Interviewer: The target is an RES domain-containing protein: MVQTIERSGVYYRIAKPGWNDPLDTSPAKETGGRWNPPGQFGALYLNRTIEVAAANARWQHRGRAIGLFDLQPDRRPILVATAVPNAHVLDVVTGSGIRALRLPASYPFAVDHSRCQPIGRRAYKSAIPGVACRSAAECTASSWVGEELAWFDRALPLREQGPRREFADWYPDSIPG

The starting minibinder is: SYDFDKFEPLQKKLVEQMRFHFSGKDYKRAIAILEKKYPKGATADQLGEGFMAFMALLEKEKQ

Backbone model:
Amino acid sequence: MVQTIERSGVYYRIAKPGWNDPLDTSPAKETGGRWNPPGQFGALYLNRTIEVAAANARWQHRGRAIGLFDLQPDRRPILVATAVPNAHVLDVVTGSGIRALRLPASYPFAVDHSRCQPIGRRAYKSAIPGVACRSAAECTASSWVGEELAWFDRALPLREQGPRREFADWYPDSIPG
Amino acid sequence: SYDFDKFEPLQKKLVEQMRFHFSGKDYKRAIAILEKKYPKGATADQLGEGFMAFMALLEKEKQ
């Protein structure tokens, strides 16, 4: 039996400067993501906190010839905020939720997208609006404070809340590089 | 010692995540523990469990 967890509030998305609609689900529908198979349905992948967003920005630019801080300032990722309405989403955060889905104790590590995509598809077919999940990029061993949210394209549409923030304005100074 | 070039894609991603999360000293320590425990090689599940266990160890040491 799958478990749901209640989630709501302001979430964050990282986007390229000049992206027309950072909340567009079409790119994830085409390529797939951790919780949505390619070509079937879209999802919007959100960070629960700015710290998670920053960690994911560092992860996305890890080990590349051009790292995050090597980008020109106007090419560095922007932050978009959106209000997620109160919802019961699939629980892939708590130990009991993870066990109910038969994911290994090492989740979110050692689990690829091919293992997760069928789970997301079942949630989508069951009219669950999204998946709350652990962040691999921002975590501690004692508690899983870093969370992400996949918001399915059949759920209530989300809108941008407030101005988009440039990297210098949103990136936390205290997050190690 | 491990031959990281021969790791499968999921194992390589786990090593990248360990390098992302740990300082160079802590990374070397985590690998030494894994190599002692799994001298002939570690599966992706074993690497993931070791990664989680080492994060817990570091967190306990800071308290």

All structures and binding effects discussed here are computed rather than measured.

The first design changes the binder's Gln17→Val. This glutamine, in helix 1, lies against the target's Trp59 and Phe109. Is the prediction a gain, a loss or no change?

Designer: A large loss. The binder can no longer be placed on the target with confidence. Valine is short and branches near the backbone, so it probably cannot span the two aromatic rings as glutamine does. The starting design remains the parent sequence.

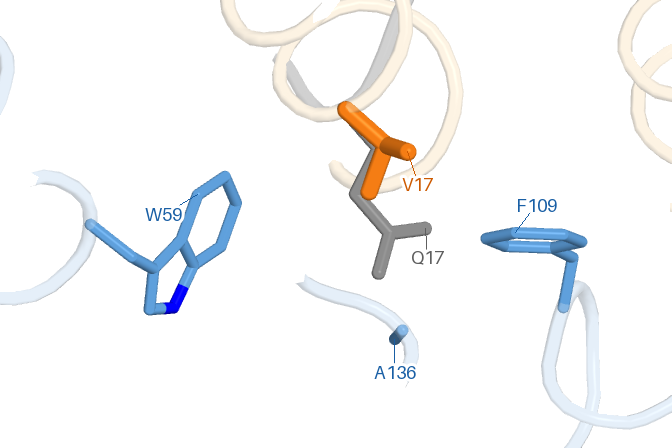
Gln17→Val, with the old side chain in gray, the new one in orange, and the target's Trp59, Phe109 and Ala136 in blue. In every panel, a dashed line is a polar contact in that particular model; the text goes by what most predictions agree on, which may be fewer bonds.

Interviewer: In helix 3, the binder's Asp45 only grazes the target's Ser106 and Ala110. True or false: Asp45→Glu is predicted to favor binding.

Designer: True, and it joins the parent sequence. Glutamate keeps those light contacts and also brushes the target's Pro104. Elsewhere, the binder's Glu49 settles against target Ser106, while its Glu59 loses a hydrogen bond to the backbone of target Ala141. The extra reach may improve the fit along this loop.

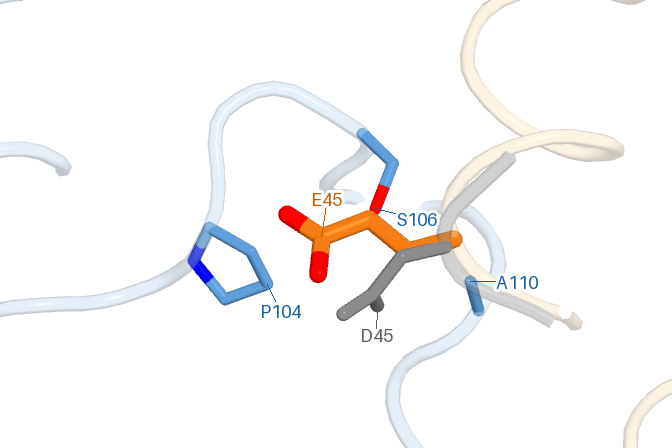
Asp45→Glu beside the target's Pro104, Ser106 and Ala110.

Interviewer: The binder's Glu16 rests on the target's Trp59 and forms a salt bridge with its Arg62. Would Glu16→Tyr leave predicted binding unaffected?

Designer: No, it would drop sharply, and no reliable complex emerges. Tyrosine lacks the negative charge that paired with the arginine, and its ring may also be too bulky here.

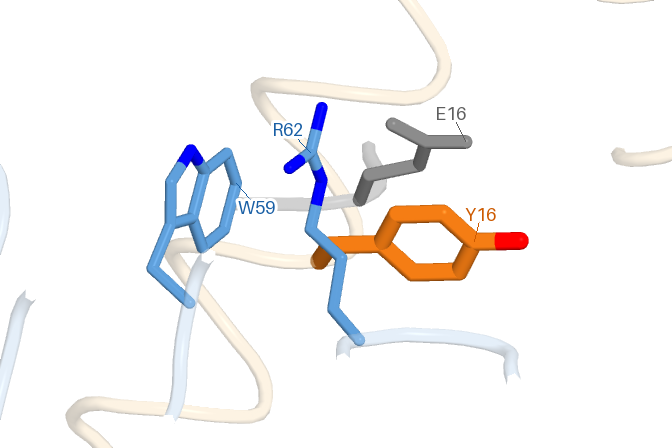
Glu16→Tyr with the target's Trp59 and Arg62.

Interviewer: The binder's Met55, in helix 3, contacts the target's Phe109 and Cys139. Gain, loss or no change from Met55→Gln?

Designer: A large predicted loss, leaving the binder's position uncertain. Glutamine is about as long as methionine, so the likely trouble is its polar amide meeting a hydrophobic surface.

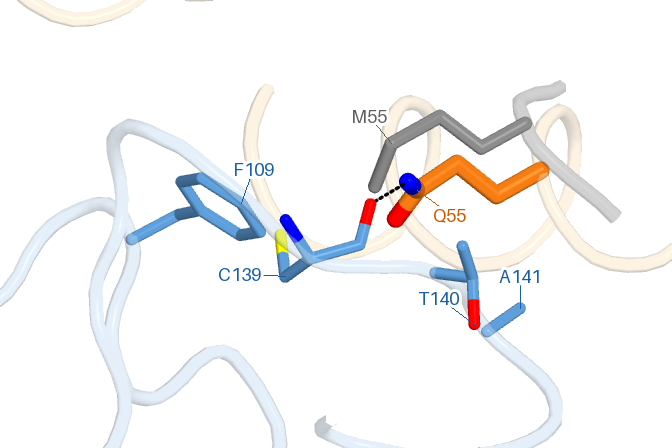
Met55→Gln near the target's Phe109, Cys139, Thr140 and Ala141.

Interviewer: In helix 1, the binder's Leu14 sits against the target's Phe109 and Ala110. True or false: Leu14→Asn would favor binding.

Designer: False; it is predicted to disfavor binding strongly, with no dependable placement. Asparagine is polar and a poorer helix former, so it may weaken both the hydrophobic contact and the helix presenting it.

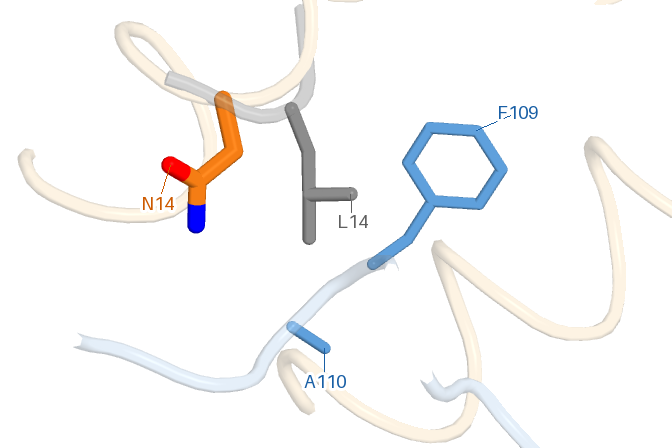
Leu14→Asn, overlaid on the parent's pose, with the target's Phe109 and Ala110.

Interviewer: One helical turn away, the binder's Leu10 also touches the target's Ala110. Is it true that Leu10→Lys would make no difference?

Designer: No, predicted binding falls steeply, and the model cannot settle on a complex. Alanine's methyl group suits a nonpolar partner, and bringing a charged amine against it is probably costly.

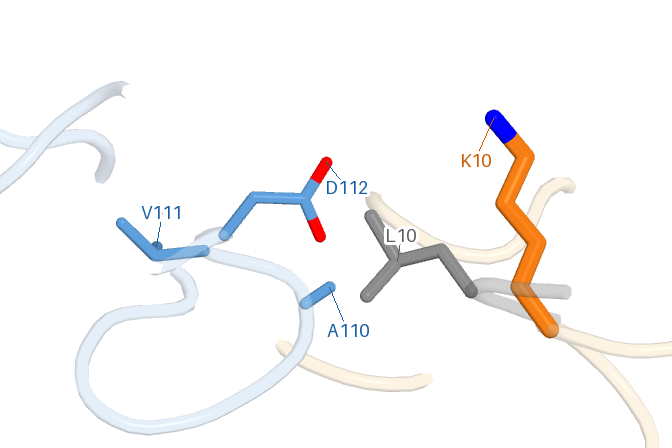
Leu10→Lys alongside the target's Ala110, Val111 and Asp112.

Interviewer: The next design pairs Glu49→Leu with Met52→Glu in helix 3. Both original residues contact the target's Ser106, and the methionine also meets its Phe109. Gain, loss or no change?

Designer: A large computed loss, without a trustworthy bound arrangement. Placing a carboxylate beside the phenylalanine ring is a plausible cause, but the changes came together, so neither can take the blame alone.

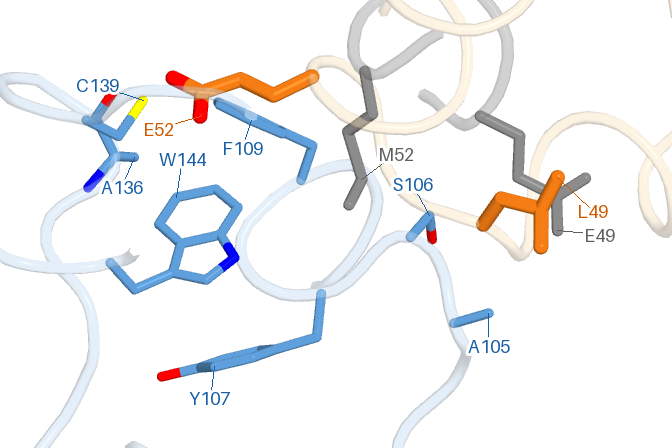
Met52→Glu and Glu49→Leu, overlaid on the parent's pose, with target residues including Ser106, Phe109 and Trp144.

Interviewer: The binder's Leu10 leans on the target's Ala110, which the binder's Ala44 just brushes. True or false: Leu10→Phe with Ala44→Leu would favor binding.

Designer: False; the pair is expected to weaken binding, and the docking becomes uncertain. Both replacements are hydrophobic but larger, so they may crowd this spot. Their separate effects are unknown.

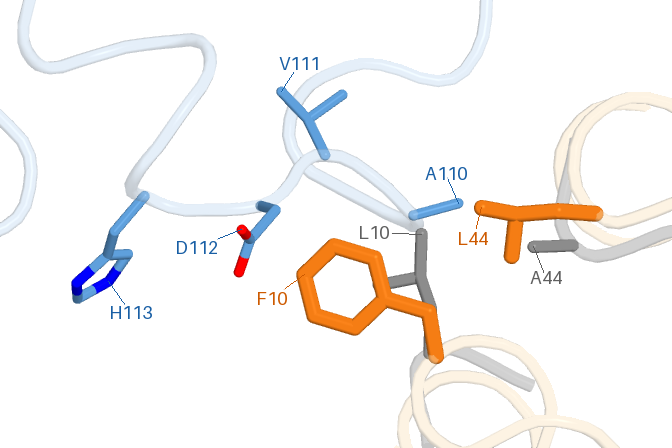
Leu10→Phe and Ala44→Leu near the target's Ala110, Val111, Asp112 and His113.

Interviewer: The binder's Glu59, in helix 3, lies against the target's Ser142, hydrogen bonding to its side chain and backbone. Would Glu59→Ser leave binding unaffected?

Designer: No, modelled binding drops. The new serine only skims the target's Ser142, and the hydrogen bonds disappear. Serine can form such bonds, but it appears too short to reach this loop.

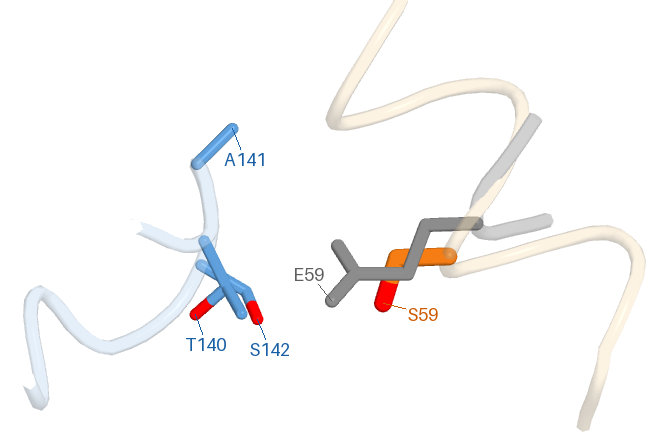
Glu59→Ser with the target's Thr140, Ala141 and Ser142.

Interviewer: Back to the binder's Met52, which touches the target's Ser106 and Phe109. Gain, loss or no change from Met52→Ile?

Designer: A predicted gain, and it is carried forward. Isoleucine keeps both contacts and adds the target's Trp144. The binder's Glu59 also nestles against target Ala141 and recovers the hydrogen bond to its backbone. A compact, less flexible hydrophobic side chain may seat helix 3 better between these loops.

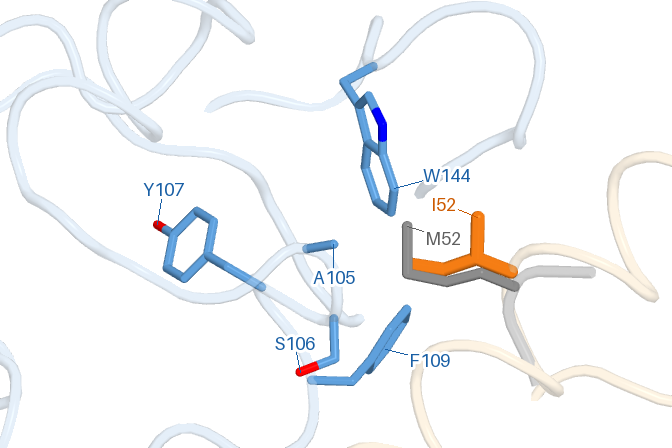
Met52→Ile among target residues including Ser106, Phe109 and Trp144.

Interviewer: The binder's Lys13 sits near a like charge, the target's Arg34. The binder's His21 touches target Ala137 and hydrogen bonds to the backbone of target Ala136. True or false: Lys13→Glu with His21→Arg would favor binding.

Designer: False; predicted binding weakens. The glutamate makes only glancing contact with target Trp59 and forms no salt bridge. The arginine trades histidine's contacts for a hydrogen bond to the backbone of target Cys139. The binder's Phe20 loses target Ala137, although its Glu45 gains contact with target Pro104. Disturbing the histidine's site may outweigh any relief of repulsion, but this design cannot separate the two.

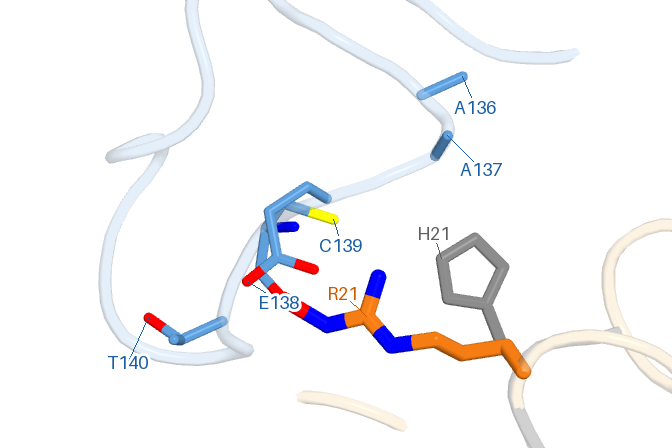
His21→Arg beside the target's residues Ala136 through Thr140.

Interviewer: In the current parent sequence, the binder's Glu45 forms a salt bridge with the target's Arg115. Is it true that reverting it, Glu45→Asp, would leave binding unaffected?

Designer: No, computed binding drops a long way. Aspartate loses the bridge and merely grazes the target's Ser106 and Ala110, while the binder's Ile52 loses target Trp144. The charge is unchanged, which suggests that length matters here. Glutamate stays.

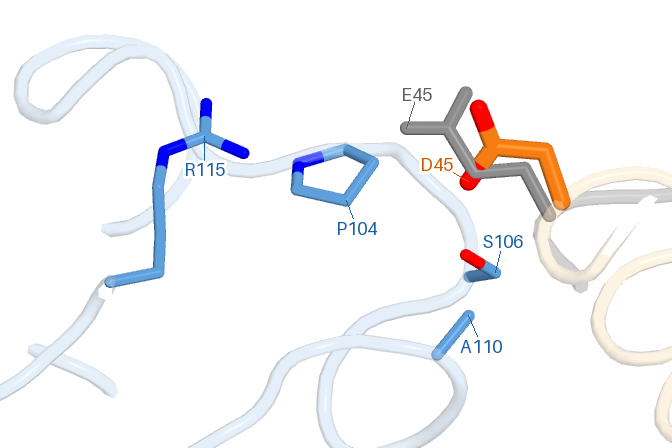
Glu45→Asp with the target's Pro104, Ser106, Ala110 and Arg115.

Interviewer: In helix 1, the binder's Leu14 contacts the target's Phe109 and Ala110, while the binder's Arg19 has no consistent target partner. Gain, loss or no change from Leu14→Ile with Arg19→Lys?

Designer: A predicted gain, so both enter the parent sequence. Isoleucine keeps only target Ala110, and lysine likewise finds no lasting partner. The binder's His21 shifts from target Ala136 and Ala137 to Cys139, its Glu49 picks up target Ala105, and its Met55 leaves target Phe109. These mixed shifts don't explain the gain, and neither change can be credited alone.

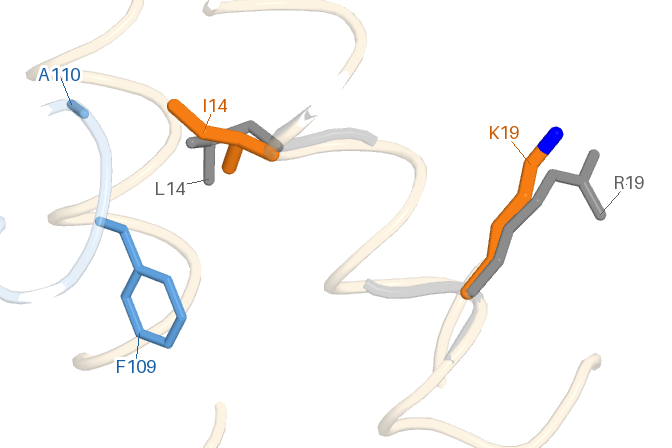
Leu14→Ile and Arg19→Lys, shown with the target's Phe109 and Ala110.

Interviewer: The binder's Phe51, in helix 3, rests against the target's Phe109. True or false: Phe51→Leu would favor binding.

Designer: True, by the prediction, and it is kept. Leucine still meets the target's Phe109. The binder's Lys13 now reaches target Trp59, and its His21 returns from target Cys139 to Ala136 and Ala137. An aromatic pair seems unnecessary, and a smaller hydrophobic residue may let helix 1 settle better.

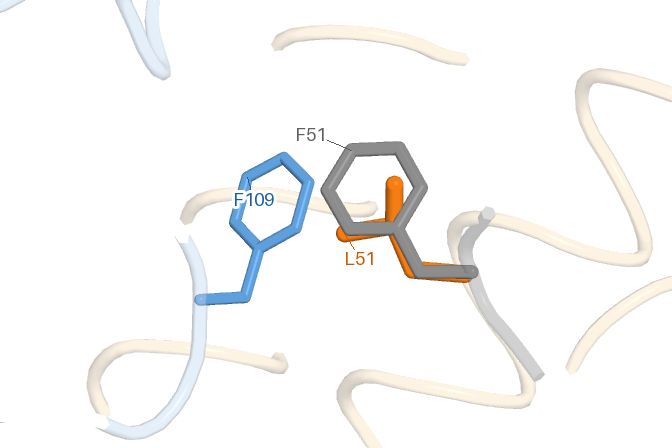
Phe51→Leu next to the target's Phe109.

Interviewer: The binder's Ile14 touches target Ala110, and its Phe20 lies against target Arg58, Trp59 and Ala137. Would Ile14→Val with Phe20→Asn leave binding unaffected?

Designer: No, predicted binding falls sharply. Valine retains target Ala110. Asparagine contacts target Trp59 and Arg62, hydrogen bonding to the latter, but gives up Arg58 and Ala137. The binder's Lys13 loses target Trp59, while its His21 gains target Phe109. Losing the broad aromatic surface is the likelier cause, though the valine may contribute.

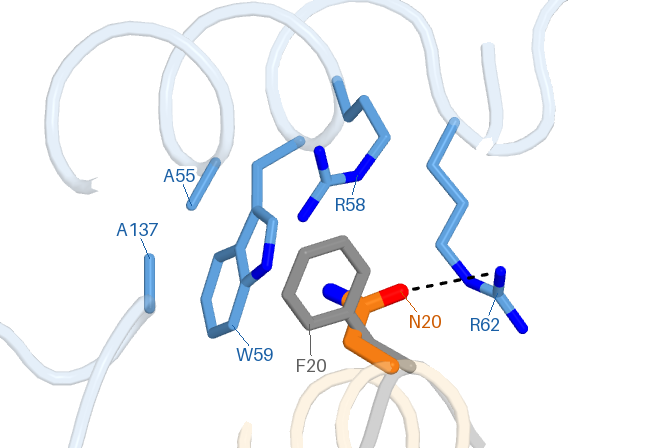
Phe20→Asn among the target's Ala55, Arg58, Trp59, Arg62 and Ala137.

Interviewer: The binder's Lys13 lies along the target's Trp59, still close to its Arg34. Gain, loss or no change from Lys13→Arg?

Designer: Essentially no change in predicted binding, so lysine stays. Arginine touches the tryptophan only lightly, and the binder's Met55 gains target Ala141. Both side chains are long and positive, which probably makes this an even trade.

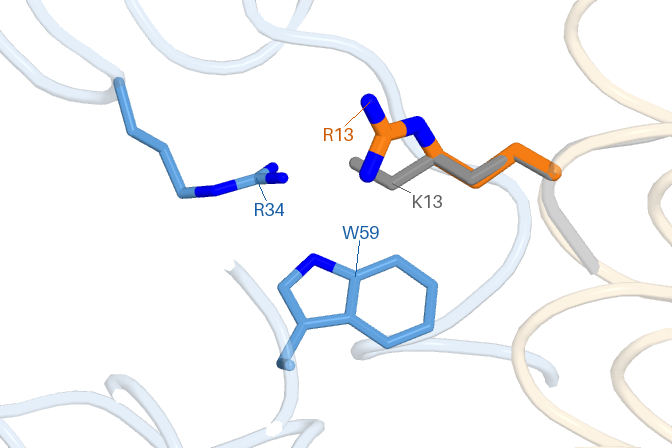
Lys13→Arg with the target's Arg34 and Trp59.

Interviewer: In helix 3, the binder's Gly48 makes faint contact with the target's Ser106 and Phe109. True or false: Gly48→Ile would favor binding.

Designer: False; it is predicted to disfavor binding heavily, and no convincing complex forms. Having no side chain probably lets glycine bring the helix close to the target loop, where isoleucine would collide.

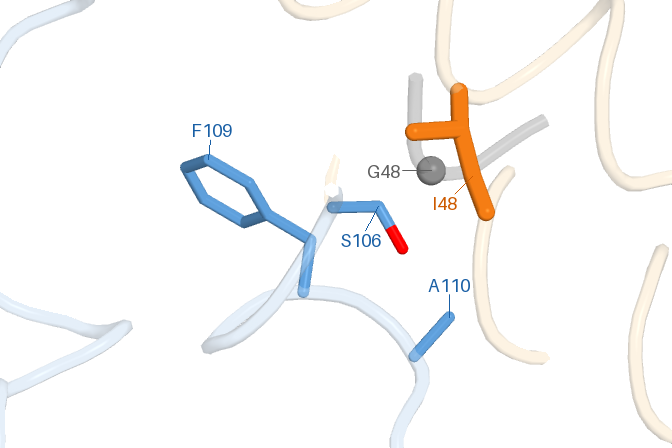
Gly48→Ile beside the target's Ser106, Phe109 and Ala110.

Interviewer: The binder's His21 contacts target Ala137 and hydrogen bonds to the backbone of target Ala136. Is it true that His21→Tyr would leave binding unaffected?

Designer: No, predicted binding drops greatly. Yet tyrosine lies against the target's Phe109, Ala137 and Cys139, and hydrogen bonds to the backbone of its Ala136, Ala137 and Glu138. These contacts don't account for the loss, a reminder that a fuller-looking interface need not be a better one.

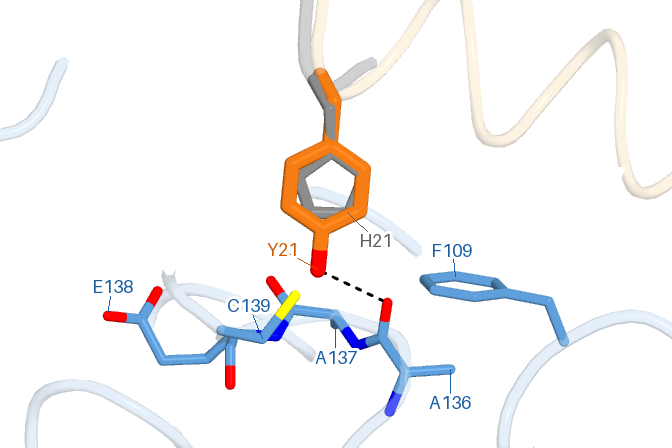
His21→Tyr with the target's Phe109 and residues Ala136 through Cys139.

Interviewer: Which design comes out best overall?

Designer: The one carrying Leu14→Ile, Arg19→Lys, Asp45→Glu, Phe51→Leu and Met52→Ile. It is predicted to bind far better than the start, with a confidently modelled interface.

Its sequence is: SYDFDKFEPLQKKIVEQMKFHFSGKDYKRAIAILEKKYPKGATAEQLGEGLIAFMALLEKEKQ

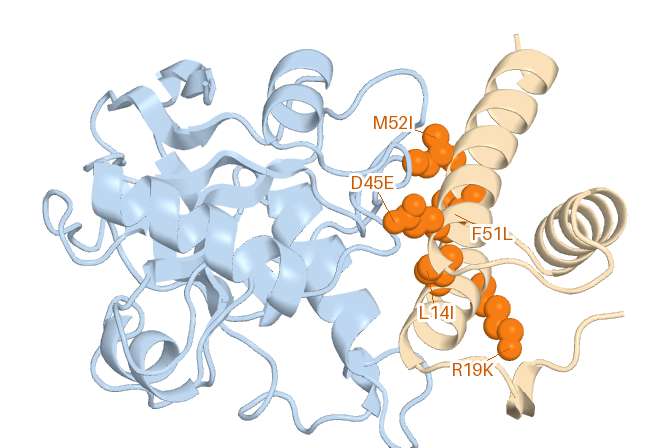
The whole final complex, with the target in pale blue, the binder in pale orange, and side chains that differ from the start as orange spheres.

Interviewer: So what does this target want from a binder?

Designer: The predictions favor a closely fitted hydrophobic surface around the target's Phe109 and Ala110, supplied by the binder's Leu10 and Ile14 in helix 1 and Leu51 and Ile52 in helix 3, with its Met55 against target Cys139. Shape counts: leucine beats phenylalanine at binder position 51, isoleucine beats methionine at 52, and glycine far outdoes isoleucine at 48.

Around the target's Trp59, they favor the binder's long, polar Glu16 and Gln17 and its aromatic Phe20, with its His21 bonding to the backbone of target Ala136. Binder position 13 accepts lysine or arginine. Glutamate's reach is preferred at binder position 45, near target Pro104 and Arg115, and at 59, for hydrogen bonds to target Ala141 and Ser142.

They argue against polar or charged residues at binder positions 10, 14 and 55, shorter side chains at 17, 45 and 59, and tyrosine at 16 or 21. Less certainly, since those changes came in pairs, they also disfavor a charge at 52, a small polar residue at 20, and extra bulk at 10 and 44.